# Reading a nanobody interface through its CDR3 loop

The starting design is a nanobody that rests its third binding loop, CDR3, along a strand of the target, a putative ABC transporter ATP-binding protein from Actinoplanes.

Target sequence: MPVLTATAAGVRHHRRWLFHDLDVTVSPGDKVAIIGPPGSGRTTVLLALTRRFRLSAGQVQLDGAAALGHVPGVSEPENVLTAAELVRERSLLEGRPPRQQVDWHGLDPALRGFELSPYQRQVLGLIQAQVAQPQLIALDAIDEGLNAAEREQLQALIDEIAATGVAVLMTARDIDETRVATVIRLGGDQ

Starting design: QVQLQESGGGLVQAGGSLRLSCAASGITSSNNNMAWYRQTPGKQRERIAIILRGGRTSYVDSVKGRFTISRDDAKNTMYLQMNSLIPEDTAVYYCNLRERKRLTTDNFWGRGTQVTVSS

The two are predicted to dock like this:
Amino acid sequence: MPVLTATAAGVRHHRRWLFHDLDVTVSPGDKVAIIGPPGSGRTTVLLALTRRFRLSAGQVQLDGAAALGHVPGVSEPENVLTAAELVRERSLLEGRPPRQQVDWHGLDPALRGFELSPYQRQVLGLIQAQVAQPQLIALDAIDEGLNAAEREQLQALIDEIAATGVAVLMTARDIDETRVATVIRLGGDQ
Amino acid sequence: QVQLQESGGGLVQAGGSLRLSCAASGITSSNNNMAWYRQTPGKQRERIAIILRGGRTSYVDSVKGRFTISRDDAKNTMYLQMNSLIPEDTAVYYCNLRERKRLTTDNFWGRGTQVTVSS
Repeated sequence: MPVLTATAAGVRHHRRWLFHDLDVTVSPGDKVAIIGPPGSGRTTVLLALTRRFRLSAGQVQLDGAAALGHVPGVSEPENVLTAAELVRERSLLEGRPPRQQVDWHGLDPALRGFELSPYQRQVLGLIQAQVAQPQLIALDAIDEGLNAAEREQLQALIDEIAATGVAVLMTARDIDETRVATVIRLGGDQ
Repeated sequence: QVQLQESGGGLVQAGGSLRLSCAASGITSSNNNMAWYRQTPGKQRERIAIILRGGRTSYVDSVKGRFTISRDDAKNTMYLQMNSLIPEDTAVYYCNLRERKRLTTDNFWGRGTQVTVSS
């Protein structure tokens, strides 16, 4: 049973298609990457597929909850709150009891939002997104500001989460395409 | 959807030959590339040969001259002819198909077939 089905999906901006005729099916545990150069509309596709941005054409069906992880400008940590406070805040917003044990994946829960590296922001985003026990997690710009070791560490964590049956939708400028089920490519032909 | 089934693996003595097959079903785009990967326990999968839609091939150095990838589009089947096998070729061999459409590339894998080369 698919988690996400997009049929002939498109978004138009000022009479120009950002993308159109997008067909994609996401199954439980699938990893899907949206890639392209800066300004190609990667974040817009991410938000449209999670039904947080209005389509101009076609439709998107979600079977279950889609949660945002780290999406700069949309879902990102407040500077003054600690990682622990941010996860508790997400629990309250989702109407969930605070978890007694949180796997921080090496993240220091006392670090405040302004102290988090780009890698640490991604890890926190994954922790926060999991609070809702979603069928799909969306991450933006997973390569931005990360060195090669951090990119591999983040990809390993994404693989671990996907292995539990959670689909992961992610954006990057580029990706190792052998590690994902589907690549959505922007910025080529229209 | 696209399904891939490998066959032809098994036990062979060093210096011997095997021919792997990968039967594909459910292909919806003729714009696809096929490849063979192999994996030993505890290591990452390694692409060893690729064949593009137009028939162009590429190999990693460790198999060049010994292995030949080919495809039969009428049968939707890819082959790997493996000659002069050595124990280091022992691995699970995976068929991979990448189906390209206008905006998307889908990546499909077979379940793998074991190849064991004894000394």

Numbering is sequential along each chain and follows no antibody scheme. All structures and binding outcomes here are computed predictions, with no measurements behind them.

The binder's Leu103, Thr105 and Asn107 form backbone hydrogen bonds with the target's Arg185, Val183 and Ala181, much like paired β-strands. At one end, the binder's Leu103 packs on target Leu22. At the other, its Arg98 and framework Tyr37 meet Glu177 and Thr178 in a target helix.

Each design is compared with the reference, the best design so far. Below, Tyr37, Trp109 and positions 98 to 107 are the binder's; other residues are the target's unless stated.

## CDR3 along the target strand

Might the design with arginine 98 to serine and leucine 103 to isoleucine be expected to bind more poorly?

Result: Yes, far poorer binding is expected, and no reliable pose emerges. Serine cannot reproduce Arg98's salt bridge to Glu177, which may matter, though the two mutations are not tested apart.

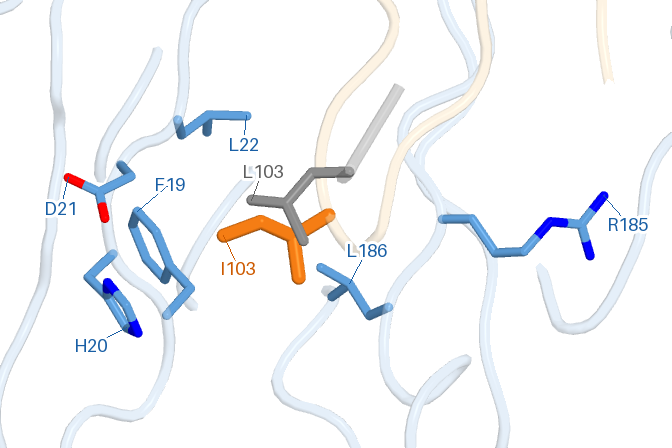
Leucine 103 to isoleucine near target Leu22 and Arg185, with the old side chain gray, the new one orange and target residues blue. Dashes in these pictures mark polar contacts in a single prediction; the description keeps to bonds found in a majority of the models.

What do arginine 100 to aspartate and aspartate 106 to glutamine do to affinity?

Result: They lower predicted affinity. Asp100 removes a like-charge pairing with Arg185 but finds no steady partner. Gln106 packs on Thr182 where aspartate made a hydrogen bond, and Asn107 loses its bond to the Val180 backbone. These losses may outweigh any relief of repulsion.

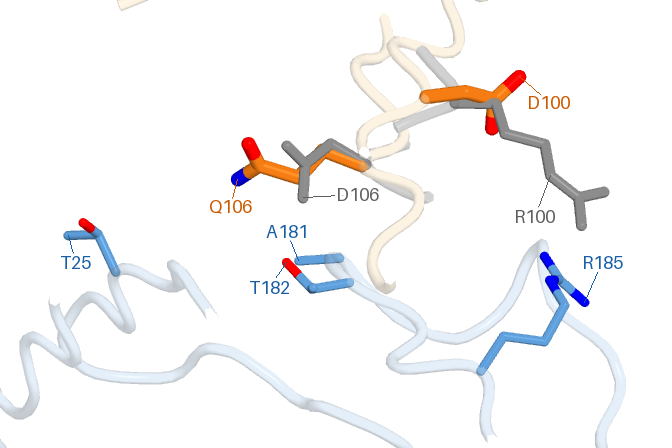
Arginine 100 to aspartate and aspartate 106 to glutamine, with target Thr182 and Arg185.

Are arginine 98 to glutamine and threonine 105 to tryptophan likely to harm binding?

Result: Yes, likely harmful. Gln98 trades the Glu177 salt bridge for a hydrogen bond to the Ala181 backbone. Trp105 packs on Thr182 and Val183, but the backbone bond to Val183 disappears and the binder shifts. The large ring may disturb the strand pairing.

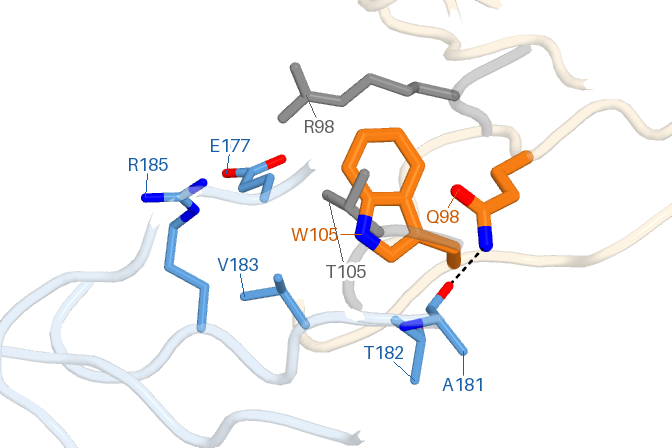
Arginine 98 to glutamine and threonine 105 to tryptophan, with target Glu177, Ala181 and Val183.

Do leucine 103 to isoleucine and threonine 104 to valine weaken or strengthen the association?

Result: They are predicted to strengthen it, and this design becomes the reference. Ile103 keeps the Leu22 packing and Arg185 backbone bond while also reaching Ile184. Val104 only brushes Thr182 and Ile184, where threonine packed. Both new side chains are greasy and β-branched, which plausibly suits an extended strand beside nonpolar residues.

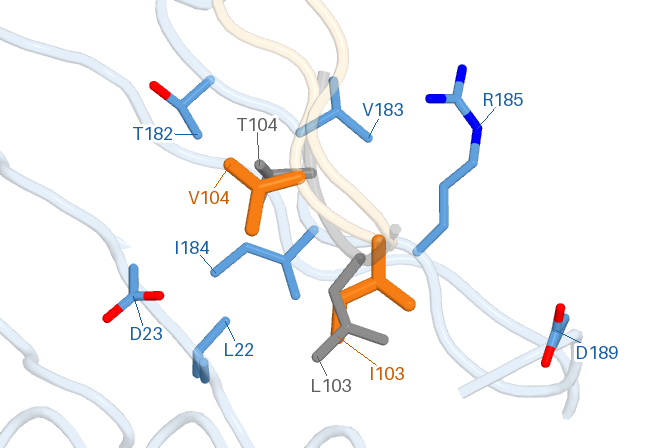
Leucine 103 to isoleucine and threonine 104 to valine, with target Leu22, Thr182 and Ile184.

## The helix end and the strand beside it

Might the design with arginine 98 to tyrosine and isoleucine 103 to threonine bind more poorly?

Result: Yes, much poorer binding is expected, with no dependable pose. Tyrosine lacks the charge that paired with Glu177, and threonine brings a hydroxyl to a position that packed on Leu22 and Ile184. Either could be costly.

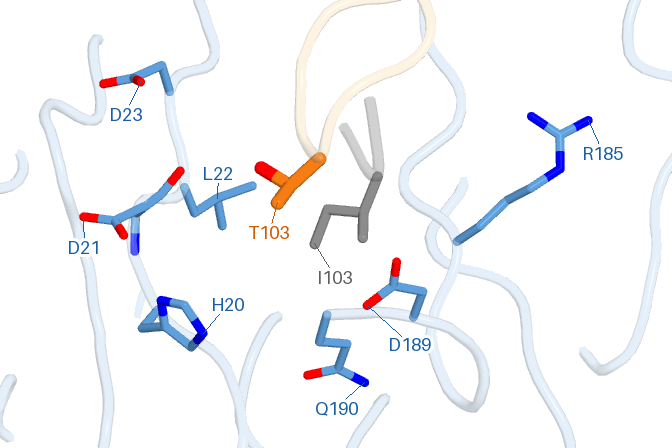
Isoleucine 103 to threonine, laid onto the reference pose near target Leu22 and Arg185.

What do arginine 98 to threonine, threonine 105 to glycine and aspartate 106 to serine do to affinity?

Result: Predicted affinity falls sharply, and the binder cannot be placed with confidence. The side chains that bonded to Glu177 and Thr182 are both replaced, and flexible glycine may loosen the backbone that pairs with Val183.

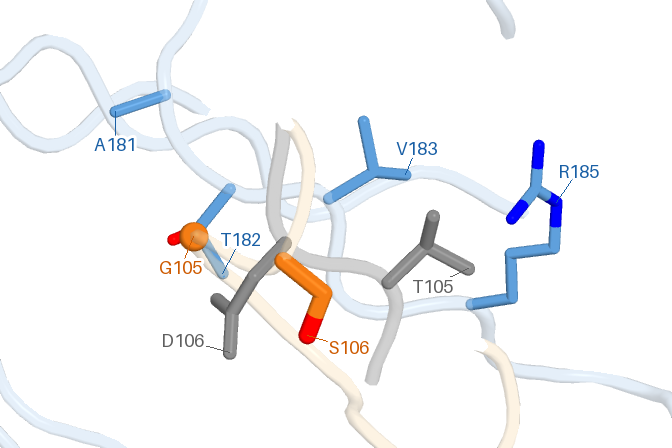
Threonine 105 to glycine and aspartate 106 to serine, laid onto the reference pose near target Thr182 and Val183.

Are arginine 98 to glutamine and asparagine 107 to isoleucine likely to be harmful?

Result: No, likely beneficial, and both join the reference. Gln98 merely grazes Glu177, so the salt bridge is dispensable here. Ile107 gives up asparagine's hydrogen bonds to the Glu177 and Val180 backbone, but packs on Glu177 and keeps the Ala181 backbone bond. Nonpolar packing may more than repay the lost polar contacts.

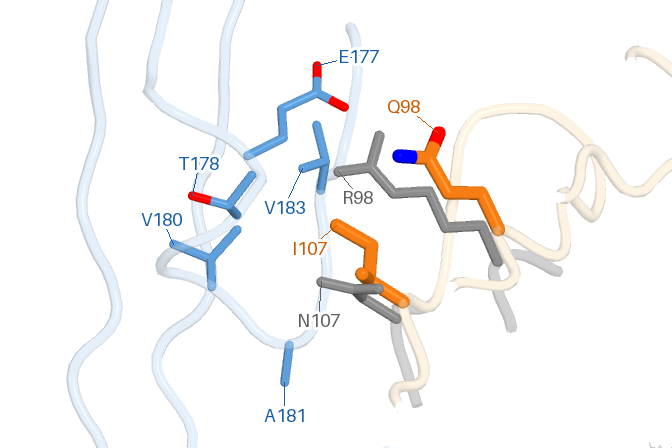
Arginine 98 to glutamine and asparagine 107 to isoleucine, with target Glu177, Val180 and Ala181.

Do isoleucine 103 to aspartate and threonine 105 to valine weaken or strengthen the association?

Result: They are predicted to weaken it greatly, leaving no trustworthy pose. Valine resembles threonine in shape, so the likelier cause is aspartate, which puts a charge where isoleucine lay against Leu22 and Ile184.

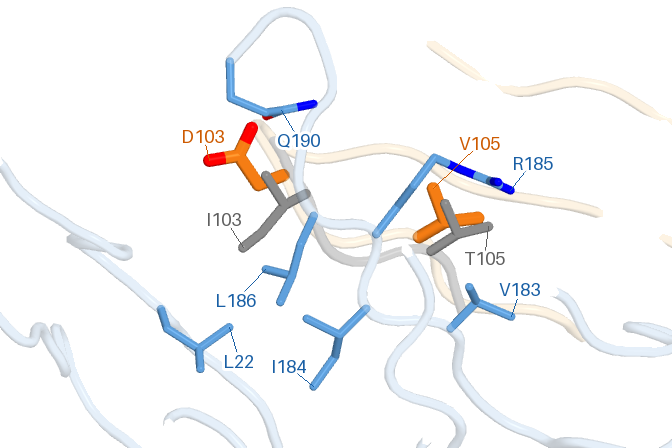
Isoleucine 103 to aspartate and threonine 105 to valine, laid onto the reference pose near target Leu22, Val183 and Ile184.

## The middle of the strand and its neighbors

Might the design with threonine 105 to arginine and aspartate 106 to threonine bind more poorly?

Result: No; predicted binding is similar, and the reference stays. Arg105 keeps the Val183 backbone bond and gains a salt bridge to Glu177, but also approaches the positive Arg185. Thr106 loses aspartate's hydrogen bond to Thr182. Gains and losses may cancel.

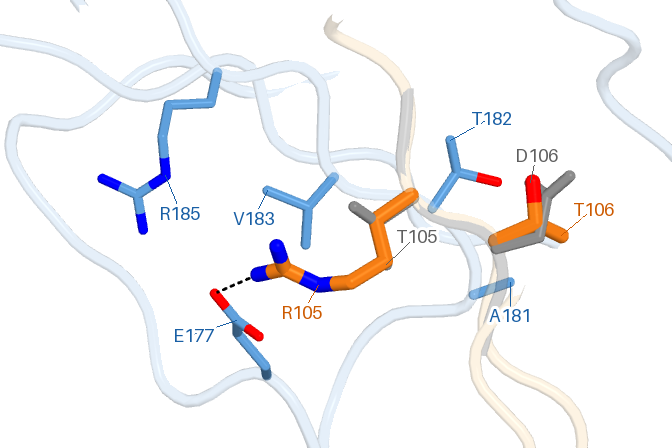
Threonine 105 to arginine and aspartate 106 to threonine, with target Glu177, Thr182 and Arg185.

What do glutamine 98 to histidine, arginine 102 to tyrosine and threonine 105 to arginine do to affinity?

Result: They lower predicted affinity steeply, and no convincing pose is found. Arg105 is tolerated in the previous design, which points toward the new rings: histidine near Glu177, or tyrosine replacing the arginine that bonded to the His20 backbone.

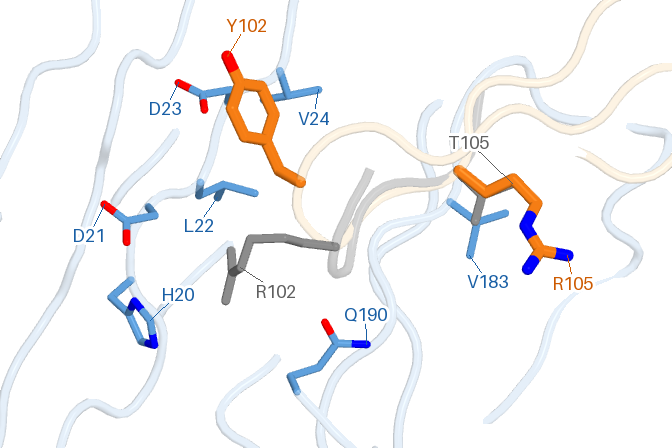
Arginine 102 to tyrosine and threonine 105 to arginine, laid onto the reference pose near target His20 and Val183.

Are valine 104 to isoleucine and aspartate 106 to glycine likely to harm binding?

Result: Yes, likely very harmful. The binder moves, and Ile104 packs on Phe19 and Leu22, which valine at most brushed, while Ile103 loses Leu22. Gly106 cannot keep the side-chain bond to Thr182. Extra bulk at 104 or a looser backbone could explain the slip.

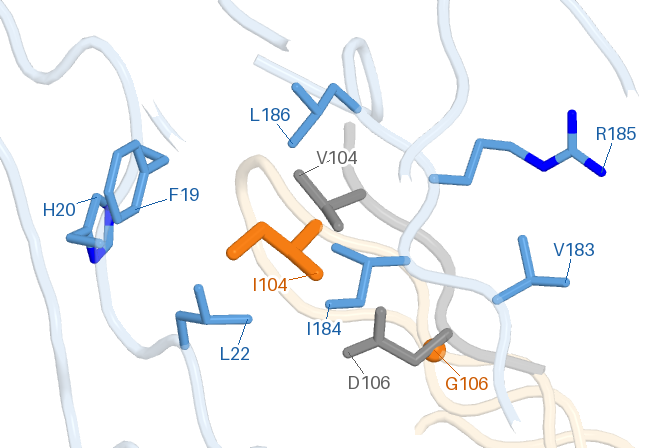
Valine 104 to isoleucine and aspartate 106 to glycine near target Phe19, Leu22 and Val183, with the old binder laid onto the new pose.

Do valine 104 to serine and isoleucine 107 to lysine weaken or strengthen the association?

Result: They are predicted to weaken it severely. The pose shifts, with Ser104 bonding to the Asp21 and Asp23 backbone and Lys107 to Thr182. The backbone bonds to Ala181 and Val183 vanish, and the new polar contacts appear a poor substitute for that pairing.

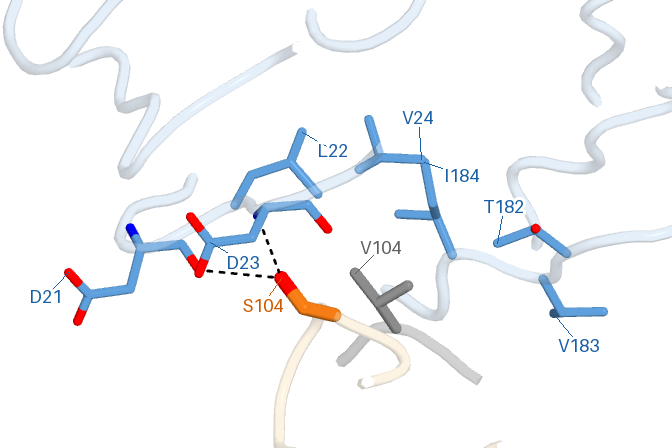
Valine 104 to serine, with target Asp21, Asp23 and Ile184.

## Around the target's Leu22 and Ile184

Might the design with isoleucine 103 to asparagine and valine 104 to threonine bind more poorly?

Result: Yes, far poorer binding is expected. Asn103 retains Leu22 and the Arg185 backbone bond but loses Ile184, on which Thr104 now packs. The binder shifts, and Arg102 loses its bond to His20. This greasy patch seems ill served by polar side chains.

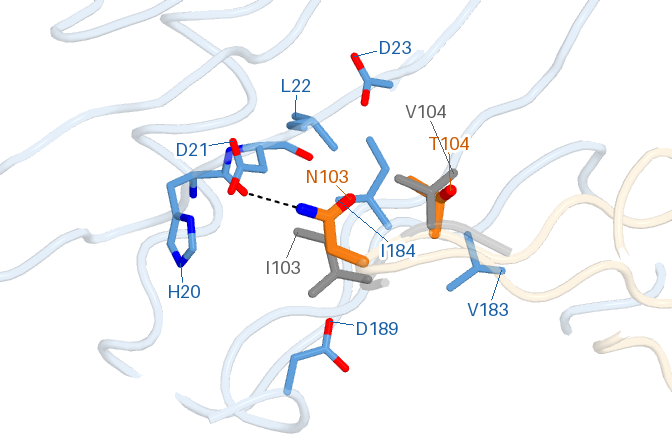
Isoleucine 103 to asparagine and valine 104 to threonine, with target His20, Leu22 and Ile184.

What do isoleucine 103 to leucine, aspartate 106 to lysine and isoleucine 107 to asparagine do to affinity?

Result: They lower predicted affinity. Leu103 loses the Ile184 packing, and Lys106 only skims Thr182, without aspartate's hydrogen bond. Asn107 regains its bonds to the Glu177 and Val180 backbone in place of packing. The decline is consistent with both isoleucines being useful.

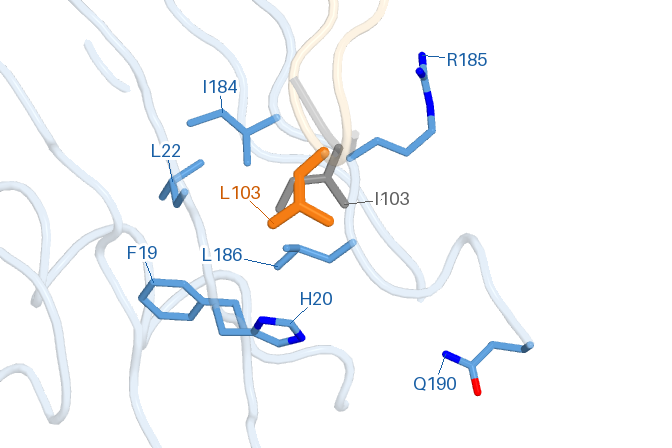
Isoleucine 103 to leucine, with target Leu22, Ile184 and Arg185.

Are glutamine 98 to leucine and isoleucine 103 to arginine likely to be harmful?

Result: Yes, likely very harmful, and the pose becomes uncertain. Leucine removes a polar group near Glu177, while arginine brings charge to the Leu22 and Ile184 patch, close to Arg185. Both are plausible mismatches.

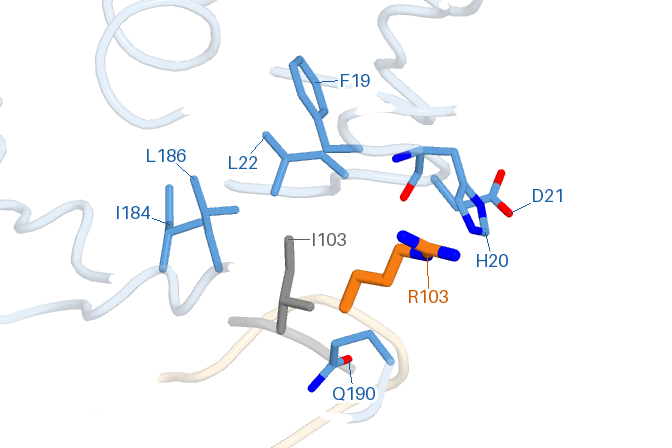
Isoleucine 103 to arginine, laid onto the reference pose near target Leu22 and Ile184.

## The strand between Glu177 and Arg185

Do arginine 102 to glycine, threonine 105 to isoleucine and aspartate 106 to lysine weaken or strengthen the association?

Result: They are predicted to strengthen it, and all three enter the reference. Gly102 gives up the His20 bond, Ile105 preserves the Val183 backbone bond, and Lys106 packs on Thr182 instead of hydrogen bonding. Gln98 gains a hydrogen bond to Glu177. The contacts do not show which mutation deserves the credit.

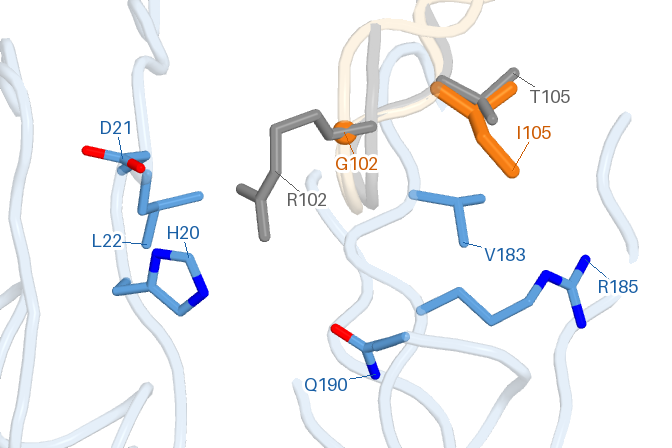
Arginine 102 to glycine and threonine 105 to isoleucine, with target His20 and Val183.

Might the design with arginine 100 to tyrosine and isoleucine 105 to glutamate bind more poorly?

Result: Yes, poorer binding is expected. Tyr100 removes the like charge near Arg185 but makes no lasting contact. Glu105 keeps the Val183 bond and forms a salt bridge with Arg185, yet lies close to the negative Glu177, which loses its bond to Gln98. Either charge at 105 seems to attract one neighbor and repel the other.

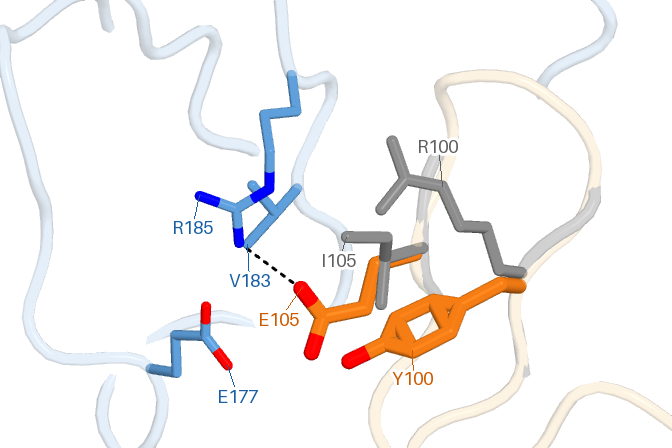
Arginine 100 to tyrosine and isoleucine 105 to glutamate, with target Glu177, Val183 and Arg185.

What do valine 104 to tyrosine, isoleucine 105 to alanine and isoleucine 107 to aspartate do to affinity?

Result: Predicted affinity drops greatly, with no credible pose. Tyrosine may crowd the space valine occupied near Ile184, alanine is less inclined than isoleucine to form a strand beside Val183, and aspartate may repel Glu177.

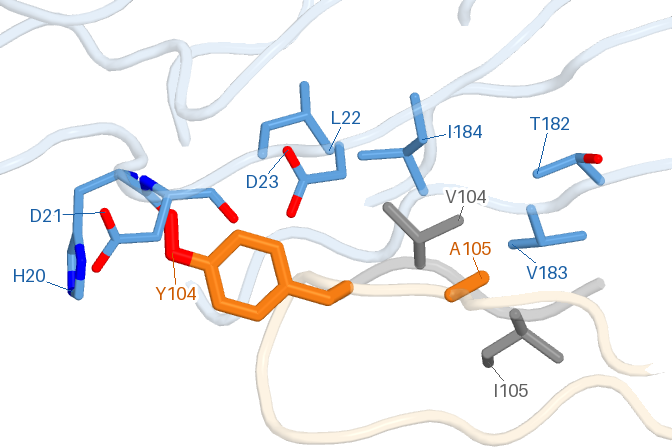
Valine 104 to tyrosine and isoleucine 105 to alanine, with target Leu22, Val183 and Ile184.

## The whole interface

The best design carries Gln98, Gly102, Ile103, Val104, Ile105, Lys106 and Ile107. It has a confidently modelled interface and is predicted to bind far better than the start.

Final design: QVQLQESGGGLVQAGGSLRLSCAASGITSSNNNMAWYRQTPGKQRERIAIILRGGRTSYVDSVKGRFTISRDDAKNTMYLQMNSLIPEDTAVYYCNLQERKGIVIKIFWGRGTQVTVSS

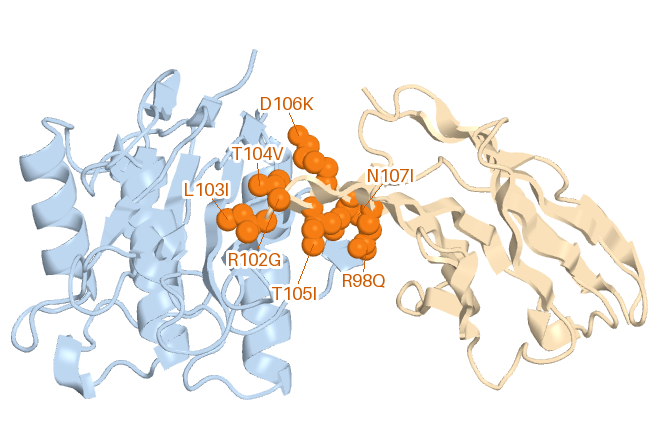
The final complex, with the target pale blue, the binder pale orange and side chains that differ from the start as orange spheres.

The predictions favor a CDR3 whose backbone pairs through positions 103, 105 and 107 with the target's Arg185, Val183 and Ala181, while framework Tyr37 and Trp109 pack on Thr178. Along that strand they favor nonpolar, β-branched side chains: isoleucine at 103 against Leu22 and Ile184, compact valine at 104, isoleucine at 105, and isoleucine at 107 against Glu177 and Ala181. Position 98 appears to suit arginine or glutamine, polar side chains that reach Glu177. Lysine at 106 can pack on Thr182, and 102 need not touch the target.

They disfavor polar or charged residues at 103, charge at 107, large rings at 104 or 105, and glycine at 105 or 106. Charge at 105 brings no evident gain, and neither design replacing Arg100 improves, despite its nearness to Arg185. Because the mutations always come in groups, these preferences remain inferences.